Substitutions in a minibinder against the mRNA interferase MazF

MazF target sequence: MPTFEKGAVVRVPFPYTDRNTRQHRPALVVSNGGVGEDGALVWVVMITSAENRPWQGDIPFNDSFQDAGLPAPSVVRPCKIAAIEARHAERIGDVSPAMLREVESVIRRLLNL

Starting binder sequence: MKKELTLEQKIKIGEELFEMFLKNKNLSKAALLIATNYLIIAYALVTGKKTVSKSELRKFAKKIKPKYRKYFLENIDIIFEDN

Predicted starting complex, target first:
């Protein structure tokens, strides 16, 4: 069973766009290890292009997107938080600890923690 | 067990996520987005769809227990307004 630590950048299935887009999209892992029964799930927040319309709470990678394994300028979009089955994810990079802490702060506010 | 779960097995997982979040009185209802997005992705994977519509998801919601279905339906309206 693949496992991911928080801060990993993964590709996951993401079927929500109205336009024909890539079958898999980048996402940031925000859970440690497996979640749920048998550790089969990971929680992720979707990553999208910085060229898309801005949304409240977006967190930009700015110049760090390449270090994270992303091919283009990108943002983390915390309202697109999801559980996914770990077997459908493929690791492509990592974010900095500072970026992860910023994302966690926004998620904590979103979830009223 | 097969490597890939059936839609019914994935629905059970999503419902367990809903229940886990509903039991935690400290969490906002935004946590239910996690379970909702799990089920949307599960539906798309099992049906082979690259994208899904709100209309399809409303039909799919009939397979979810009524206790969780209302939250699923509320959340798909929120999720698809962000697109």
């Amino acid at each position: 069973m693949p496992t991911f630590e928080k801060g990993a950048v993964v590709r996951v299935p993401f079927p929500y766009t109205d336009r024909n887009t890539r079958q898999h999209r980048p996402a940031l892992v925000v859970s440690n290890g497996g979640v749920g029964e048998d550790g089969a799930l990971v929680w992720v927040v979707m990553i999208t292009s910085a060229e898309n319309r801005p949304w409240q709470g977006d967190i930009p990678f700015n110049d760090s997107f390449q270090d994270a394994g992303l091919p283009a300028p990108s943002v983390v979009r915390p309202c697109k938080i999801a559980a996914i089955e770990a077997r459908h994810a493929e690791r492509i990079g990592d974010v900095s600890p500072a970026m992860l802490r910023e994302v966690e702060s926004v998620i904590r506010r979103l979830l009223n923690l | 067990m097969k490597k890939e779960l059936t839609l019914e097995q994935k629905i059970k997982i999503g419902e367990e996520l809903f229940e886990m979040f509903l039991k935690n009185k400290n969490l906002s209802k935004a946590a239910l987005l996690i379970a909702t997005n799990y089920l949307i992705i599960a539906y798309a994977l099992v049906t082979g769809k690259k994208t899904v519509s709100k209309s399809e998801l409303r039909k799919f919601a009939k397979k979810i227990k009524p206790k969780y279905r209302k939250y699923f339906l509320e959340n798909i309206d929120i999720i698809f307004e962000d697109n």

All structures and binding effects described here are computed predictions, not experimental measurements.

(1) For K50R, predicted binding to the target is steady. Lys50, in a binder loop, only grazes target Pro15. Arginine keeps the positive charge and also reaches target Arg22 and Gln23, but these contacts are marginal and apparently add little. The starting design remains the template, the best design so far, from which the next variant is made.

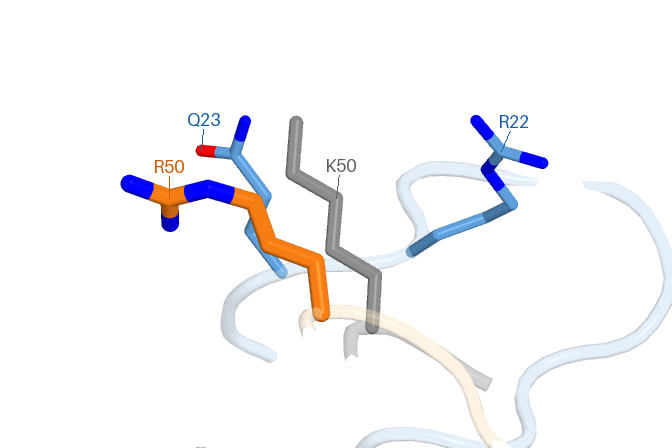
K50R beside target Arg22 and Gln23, with the old side chain in gray, the new one in orange and target residues in blue. Dashes in these pictures mark polar contacts in a single prediction; the description keeps to bonds found in a majority of the models.

(2) The K10M/S28E variant is predicted to perform far worse than the template. In the template, Lys10 of helix 1 forms a salt bridge with target Glu85, while loop residue Ser28 hydrogen-bonds to the backbone of target Leu110 and Leu111. The variant cannot be placed reliably on the target. Losing the charge pair or forcing a larger, acidic side chain against that backbone could each be responsible. Neither substitution is kept.

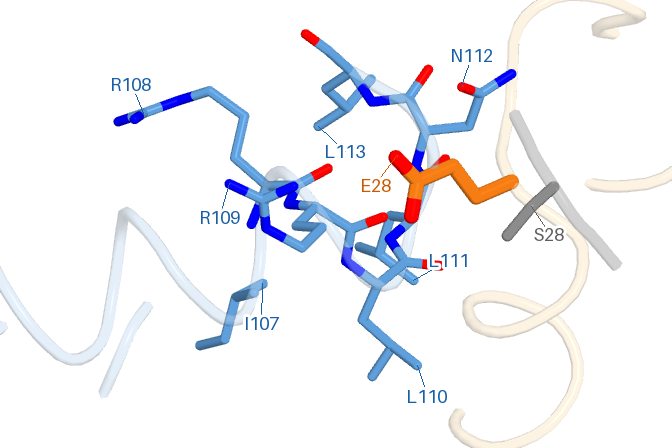
S28E, overlaid on the template's pose, with the target segment from Ile107 to Leu113.

(3) Under the Y38W/V52I variant, interaction with the target is expected to be disfavoured. In helix 2, Trp38 retains the packing of Tyr38 against target Leu41, Ala83 and Glu85 and adds Ile84, but loses the hydrogen bond to Glu85. Binder loop residue 52 trades a backbone hydrogen bond with target Pro15 for packing, and binder Leu17 loses its hold on target Leu41. The bulkier side chains may disturb the fit, though their effects cannot be separated. Both are discarded.

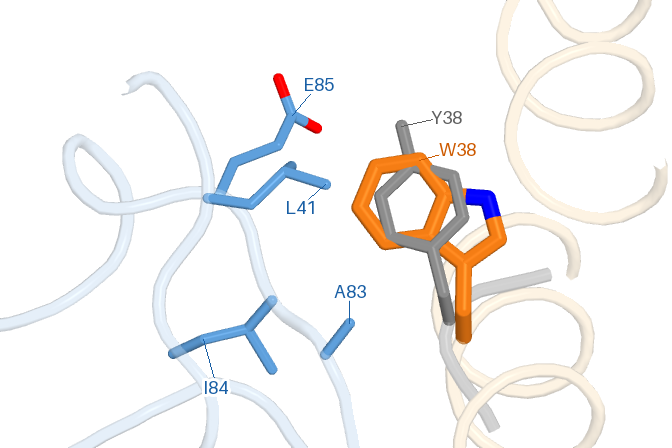
Y38W with target Leu41, Ala83, Ile84 and Glu85.

(4) For E4Q with I41Y, modelled binding is much lower. Binder loop residue Glu4 hydrogen-bonds to target His88, and Ile41 of helix 2 lightly contacts target Pro13, Pro15, Tyr16, Ala82 and Ile84. A tyrosine may be too large for this mostly nonpolar recess, but the variant yields no dependable bound structure, and neither substitution is tested alone. The template is unchanged.

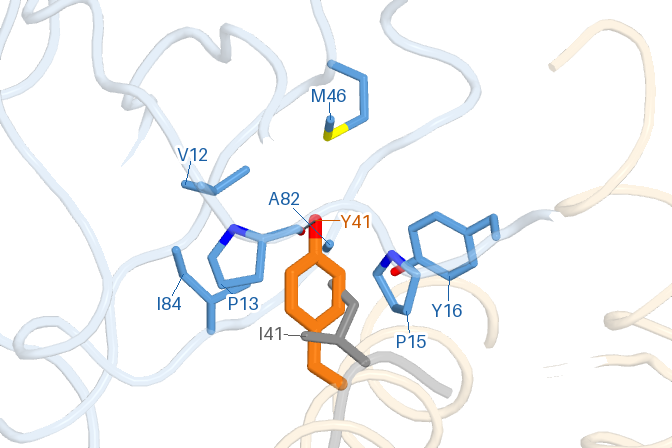
I41Y among target Pro13, Pro15, Tyr16, Met46, Ala82 and Ile84.

(5) Against the target, the L5R/K10E variant is computed to fare far worse than the template. Binder loop residue Leu5 only brushes target Glu85 and Arg87, whereas binder Lys10 pairs with Glu85. The new contacts are uncertain because no reliable complex emerges. Reversing the charge at position 10 plausibly turns attraction into repulsion, although Arg5 may contribute. Neither substitution is retained.

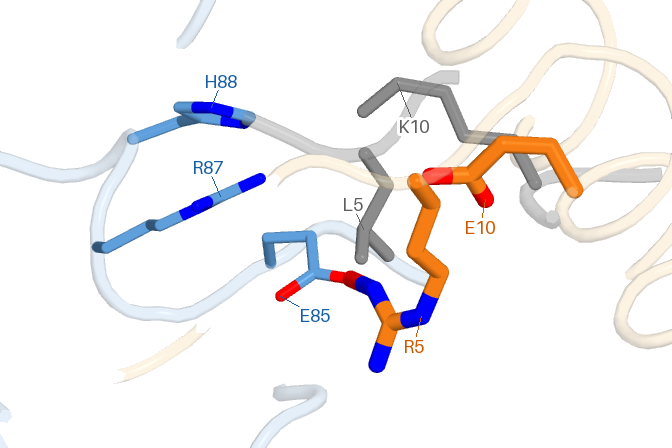
K10E and L5R near target Glu85, Arg87 and His88.

(6) Under I41D, interaction is predicted to be strongly disfavoured. The light contacts of binder Ile41 give way to aspartate packing against target Phe14, and binder Asn37, a helical turn away, loses its contacts with target Tyr16. The likely cost is placing a carboxylate, which needs water or polar partners, in hydrophobic surroundings. Ile41 stays.

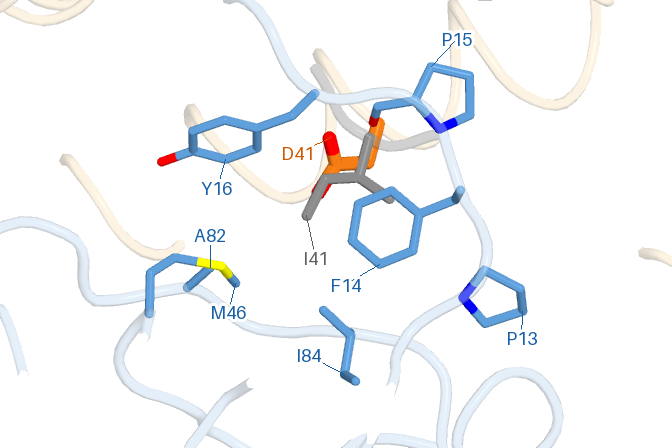
I41D with target Pro13, Phe14, Pro15, Tyr16 and Ile84.

(7) For E4L, computed binding is lower. Leucine removes the negative charge that binder Glu4 holds close to target Glu85, but it also gives up the hydrogen bond to target His88 and finds no stable contact of its own. Elsewhere, binder Thr51 meets target Pro15, and binder Asn37 loosens from target Tyr16. The polar contact seems to outweigh the nearby repulsion, and Glu4 is kept.

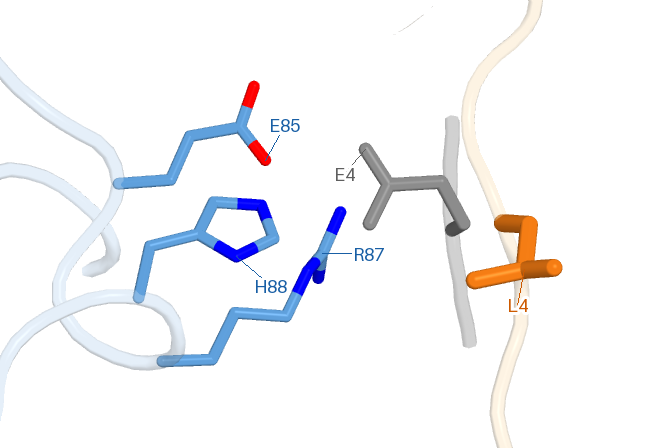
E4L near target Glu85, Arg87 and His88.

(8) The Y38F variant is predicted to perform on par with the template. Phenylalanine preserves the ring's packing against target Leu41, Ala83 and Glu85 but cannot hydrogen-bond to Glu85. A backbone hydrogen bond between binder Asn37 and target Tyr16 also disappears. This suggests that the fit of the ring matters more than its hydroxyl. The template keeps Tyr38.

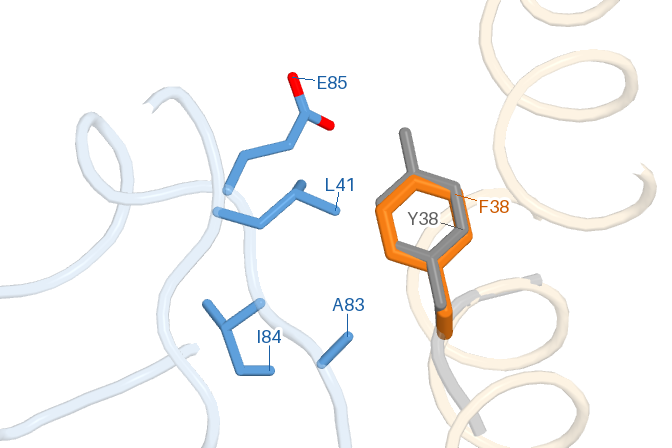
Y38F with target Leu41, Ala83, Ile84 and Glu85.

(9) Under N37S, interaction with the target is expected to be favoured. Asn37 of helix 2 hydrogen-bonds to target Tyr16 and the backbone of target Ile81. Serine gives these up, stays against target Ala82 and bonds to the backbone of target Ala83. Binder Ile41 and Thr51 gain packing with target Ile84 and Arg19, respectively, while binder Ile34 loses it with Ala82. The shorter side chain may let the helix sit better along the target strand. This variant becomes the template.

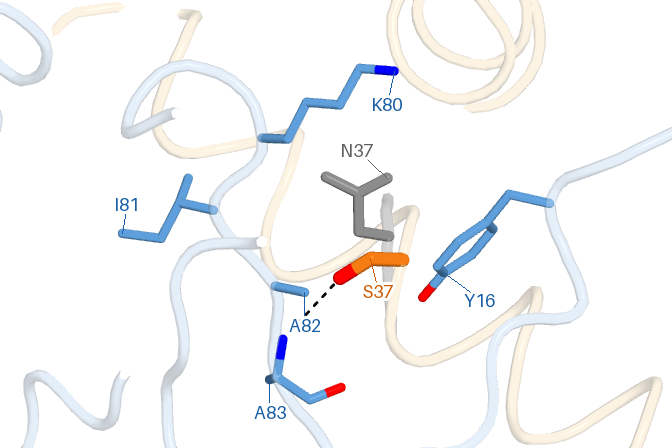
N37S with target Tyr16 and the segment from Lys80 to Ala83.

(10) For E16D with S37A, predicted binding is lower. In helix 1, Glu16 lies near the like-charged target Glu37, whereas Asp16 makes no lasting contact. Binder Ala37 still rests on target Ala82 but lacks the hydroxyl that bonds to target Ala83, and the packing gained in the previous variant is lost. The missing hydrogen bond is a plausible cause, although E16D may share responsibility. Both substitutions are dropped.

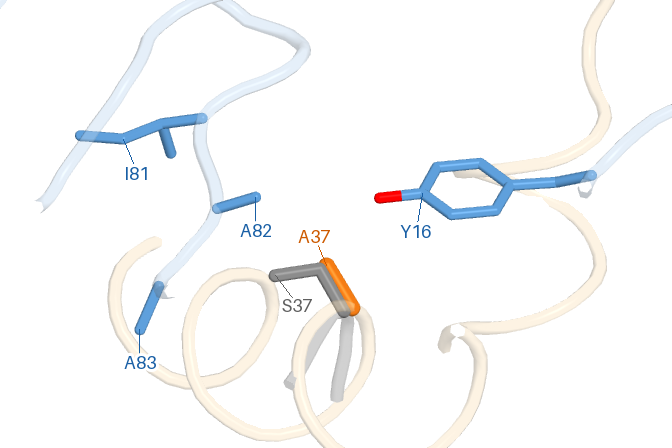
S37A with target Tyr16, Ile81, Ala82 and Ala83.

(11) The K50R variant, now made alongside Ser37, is modelled as performing worse than the template. Binder Arg50 packs against target Gln23, where the lysine only skimmed target Pro15. Binder Ile41 gains target Pro13, but binder Thr51 loses target Arg19. These contacts do not clearly explain why a previously neutral substitution now carries a cost. Lys50 remains.

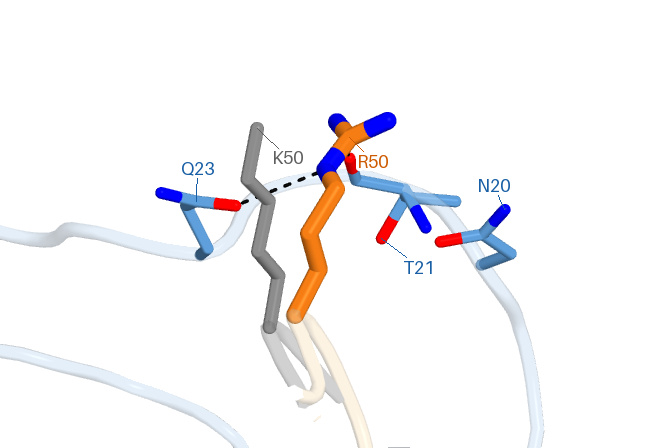
K50R beside target Asn20, Thr21 and Gln23.

(12) Under K3F, interaction is predicted to be disfavoured. In the current template, loop residue Lys3 makes only slight contact with target Arg87. Phe3 forms a backbone hydrogen bond to that arginine, and binder Glu4 gains a salt bridge with it. Binder Ile41 shifts from target Ile84 to Pro13, and binder Thr51 leaves target Arg19. The aromatic ring finds nothing to pack against and may suit this polar site poorly. It is not adopted.

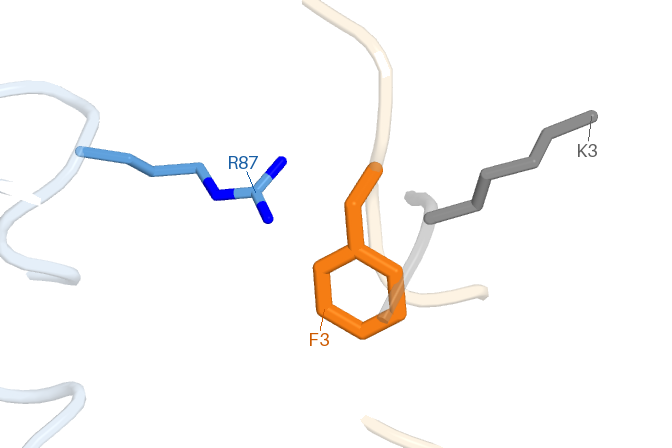
K3F beside target Arg87.

(13) For I13R, modelled binding is much lower. Ile13 of helix 1 has only marginal contact with target Leu41, while arginine packs against it and forms a salt bridge with target Asp38. Binder Thr51 again loses target Arg19, but the contacts do not account for so large a decline. Isoleucine may be needed to support the binder's own fold, and it is retained.

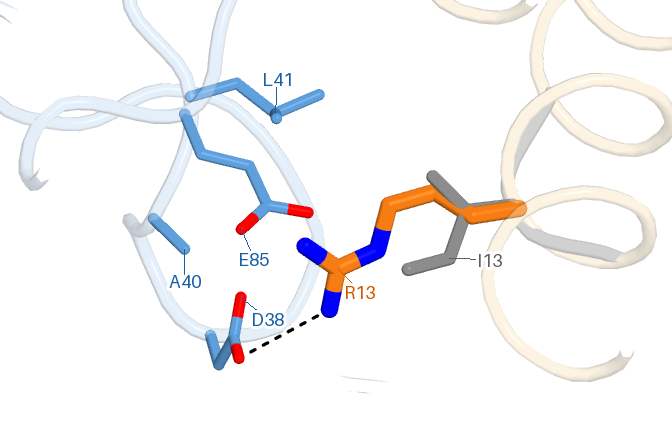
I13R with target Asp38, Ala40, Leu41 and Glu85.

(14) Against the target, the L17I variant is expected to do worse than the template. Leu17 of helix 1 packs against target Leu41, which isoleucine scarcely reaches. Branching closer to the backbone probably withdraws nonpolar surface from this contact, and a new salt bridge between binder Glu4 and target Arg87 does not compensate. Leu17 stays.

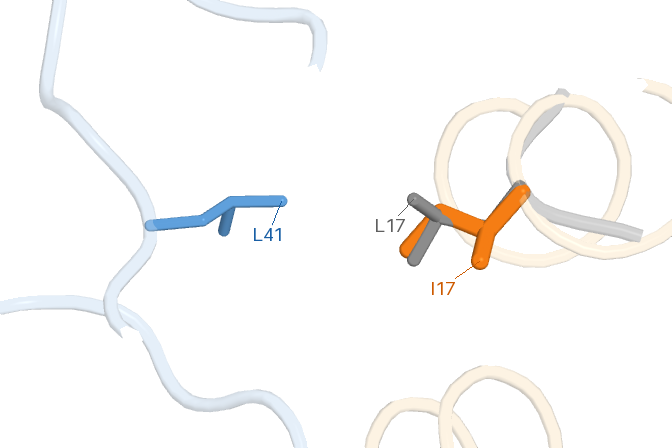
L17I beside target Leu41.

(15) Under L17V, interaction is computed to be strongly disfavoured. Valine likewise only grazes target Leu41, and binder Ile41 loses its packing with target Ile84, although the same Glu4 salt bridge appears. Valine is smaller than isoleucine and less suited to a helix than leucine, so both reach and helix stability may matter here. The template is unchanged.

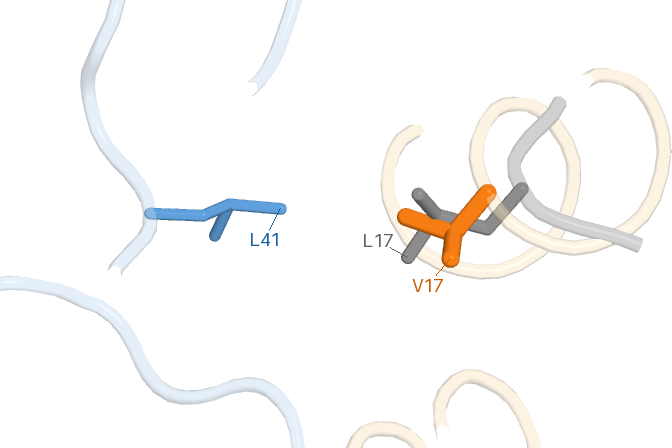
L17V beside target Leu41.

(16) For E16R with I79F, predicted binding is higher. Binder Arg16 replaces a like-charge approach to target Glu37 with a salt bridge. In helix 4, Ile79 makes a backbone hydrogen bond to target Lys80, whereas Phe79 packs against target Tyr16, and neighbouring Ile78 gains contact with target Trp55. Charge complementarity and aromatic packing may both help, but their shares cannot be assigned. Both substitutions are kept.

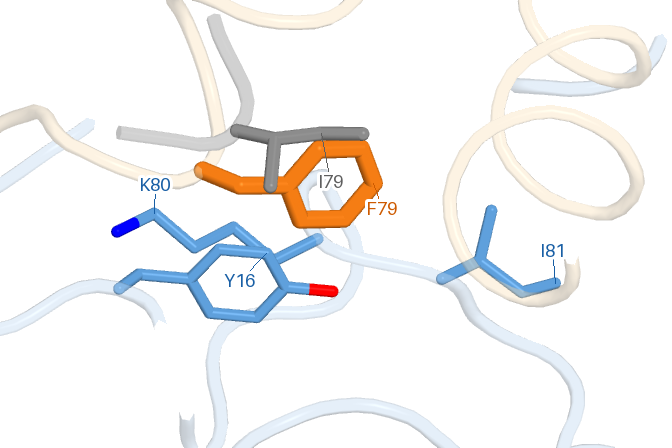
I79F with target Tyr16, Lys80 and Ile81.

The best design overall carries E16R, N37S and I79F. It is predicted to bind far better than the starting design, and its interface is modelled with confidence.

Final binder sequence: MKKELTLEQKIKIGERLFEMFLKNKNLSKAALLIATSYLIIAYALVTGKKTVSKSELRKFAKKIKPKYRKYFLENIDIFFEDN

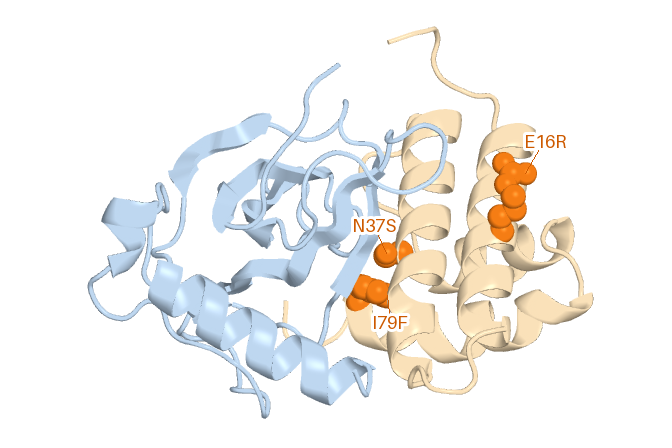
The final complex, with the target in pale blue, the binder in pale orange and the E16R, N37S and I79F side chains as orange spheres.

Against MazF, the predictions favour a nonpolar face on binder helix 2, laid along the target strand from Ile81 to Glu85. This face uses Ile34, a small hydrogen-bonding serine at 37, a tyrosine or phenylalanine at 38 and an aliphatic side chain at 41. From helix 1, Leu17 and Phe21 cover target Leu41 and Trp43. Around this core, the favoured binder sets Glu4 by target His88, Lys10 opposite target Glu85 and a compact Ser28 against the target backbone. A positive residue at 16 facing target Glu37 and an aromatic one at 79 facing target Tyr16 are supported as a pair.

The predictions argue against aspartate at binder position 41, arginine at 13, β-branched residues at 17, hydrophobic replacements at 3 and 4 and, once Ser37 is present, arginine at 50. Replacing Lys10 or enlarging residues 28, 38 or 41 also appears risky, although that evidence comes only from paired substitutions.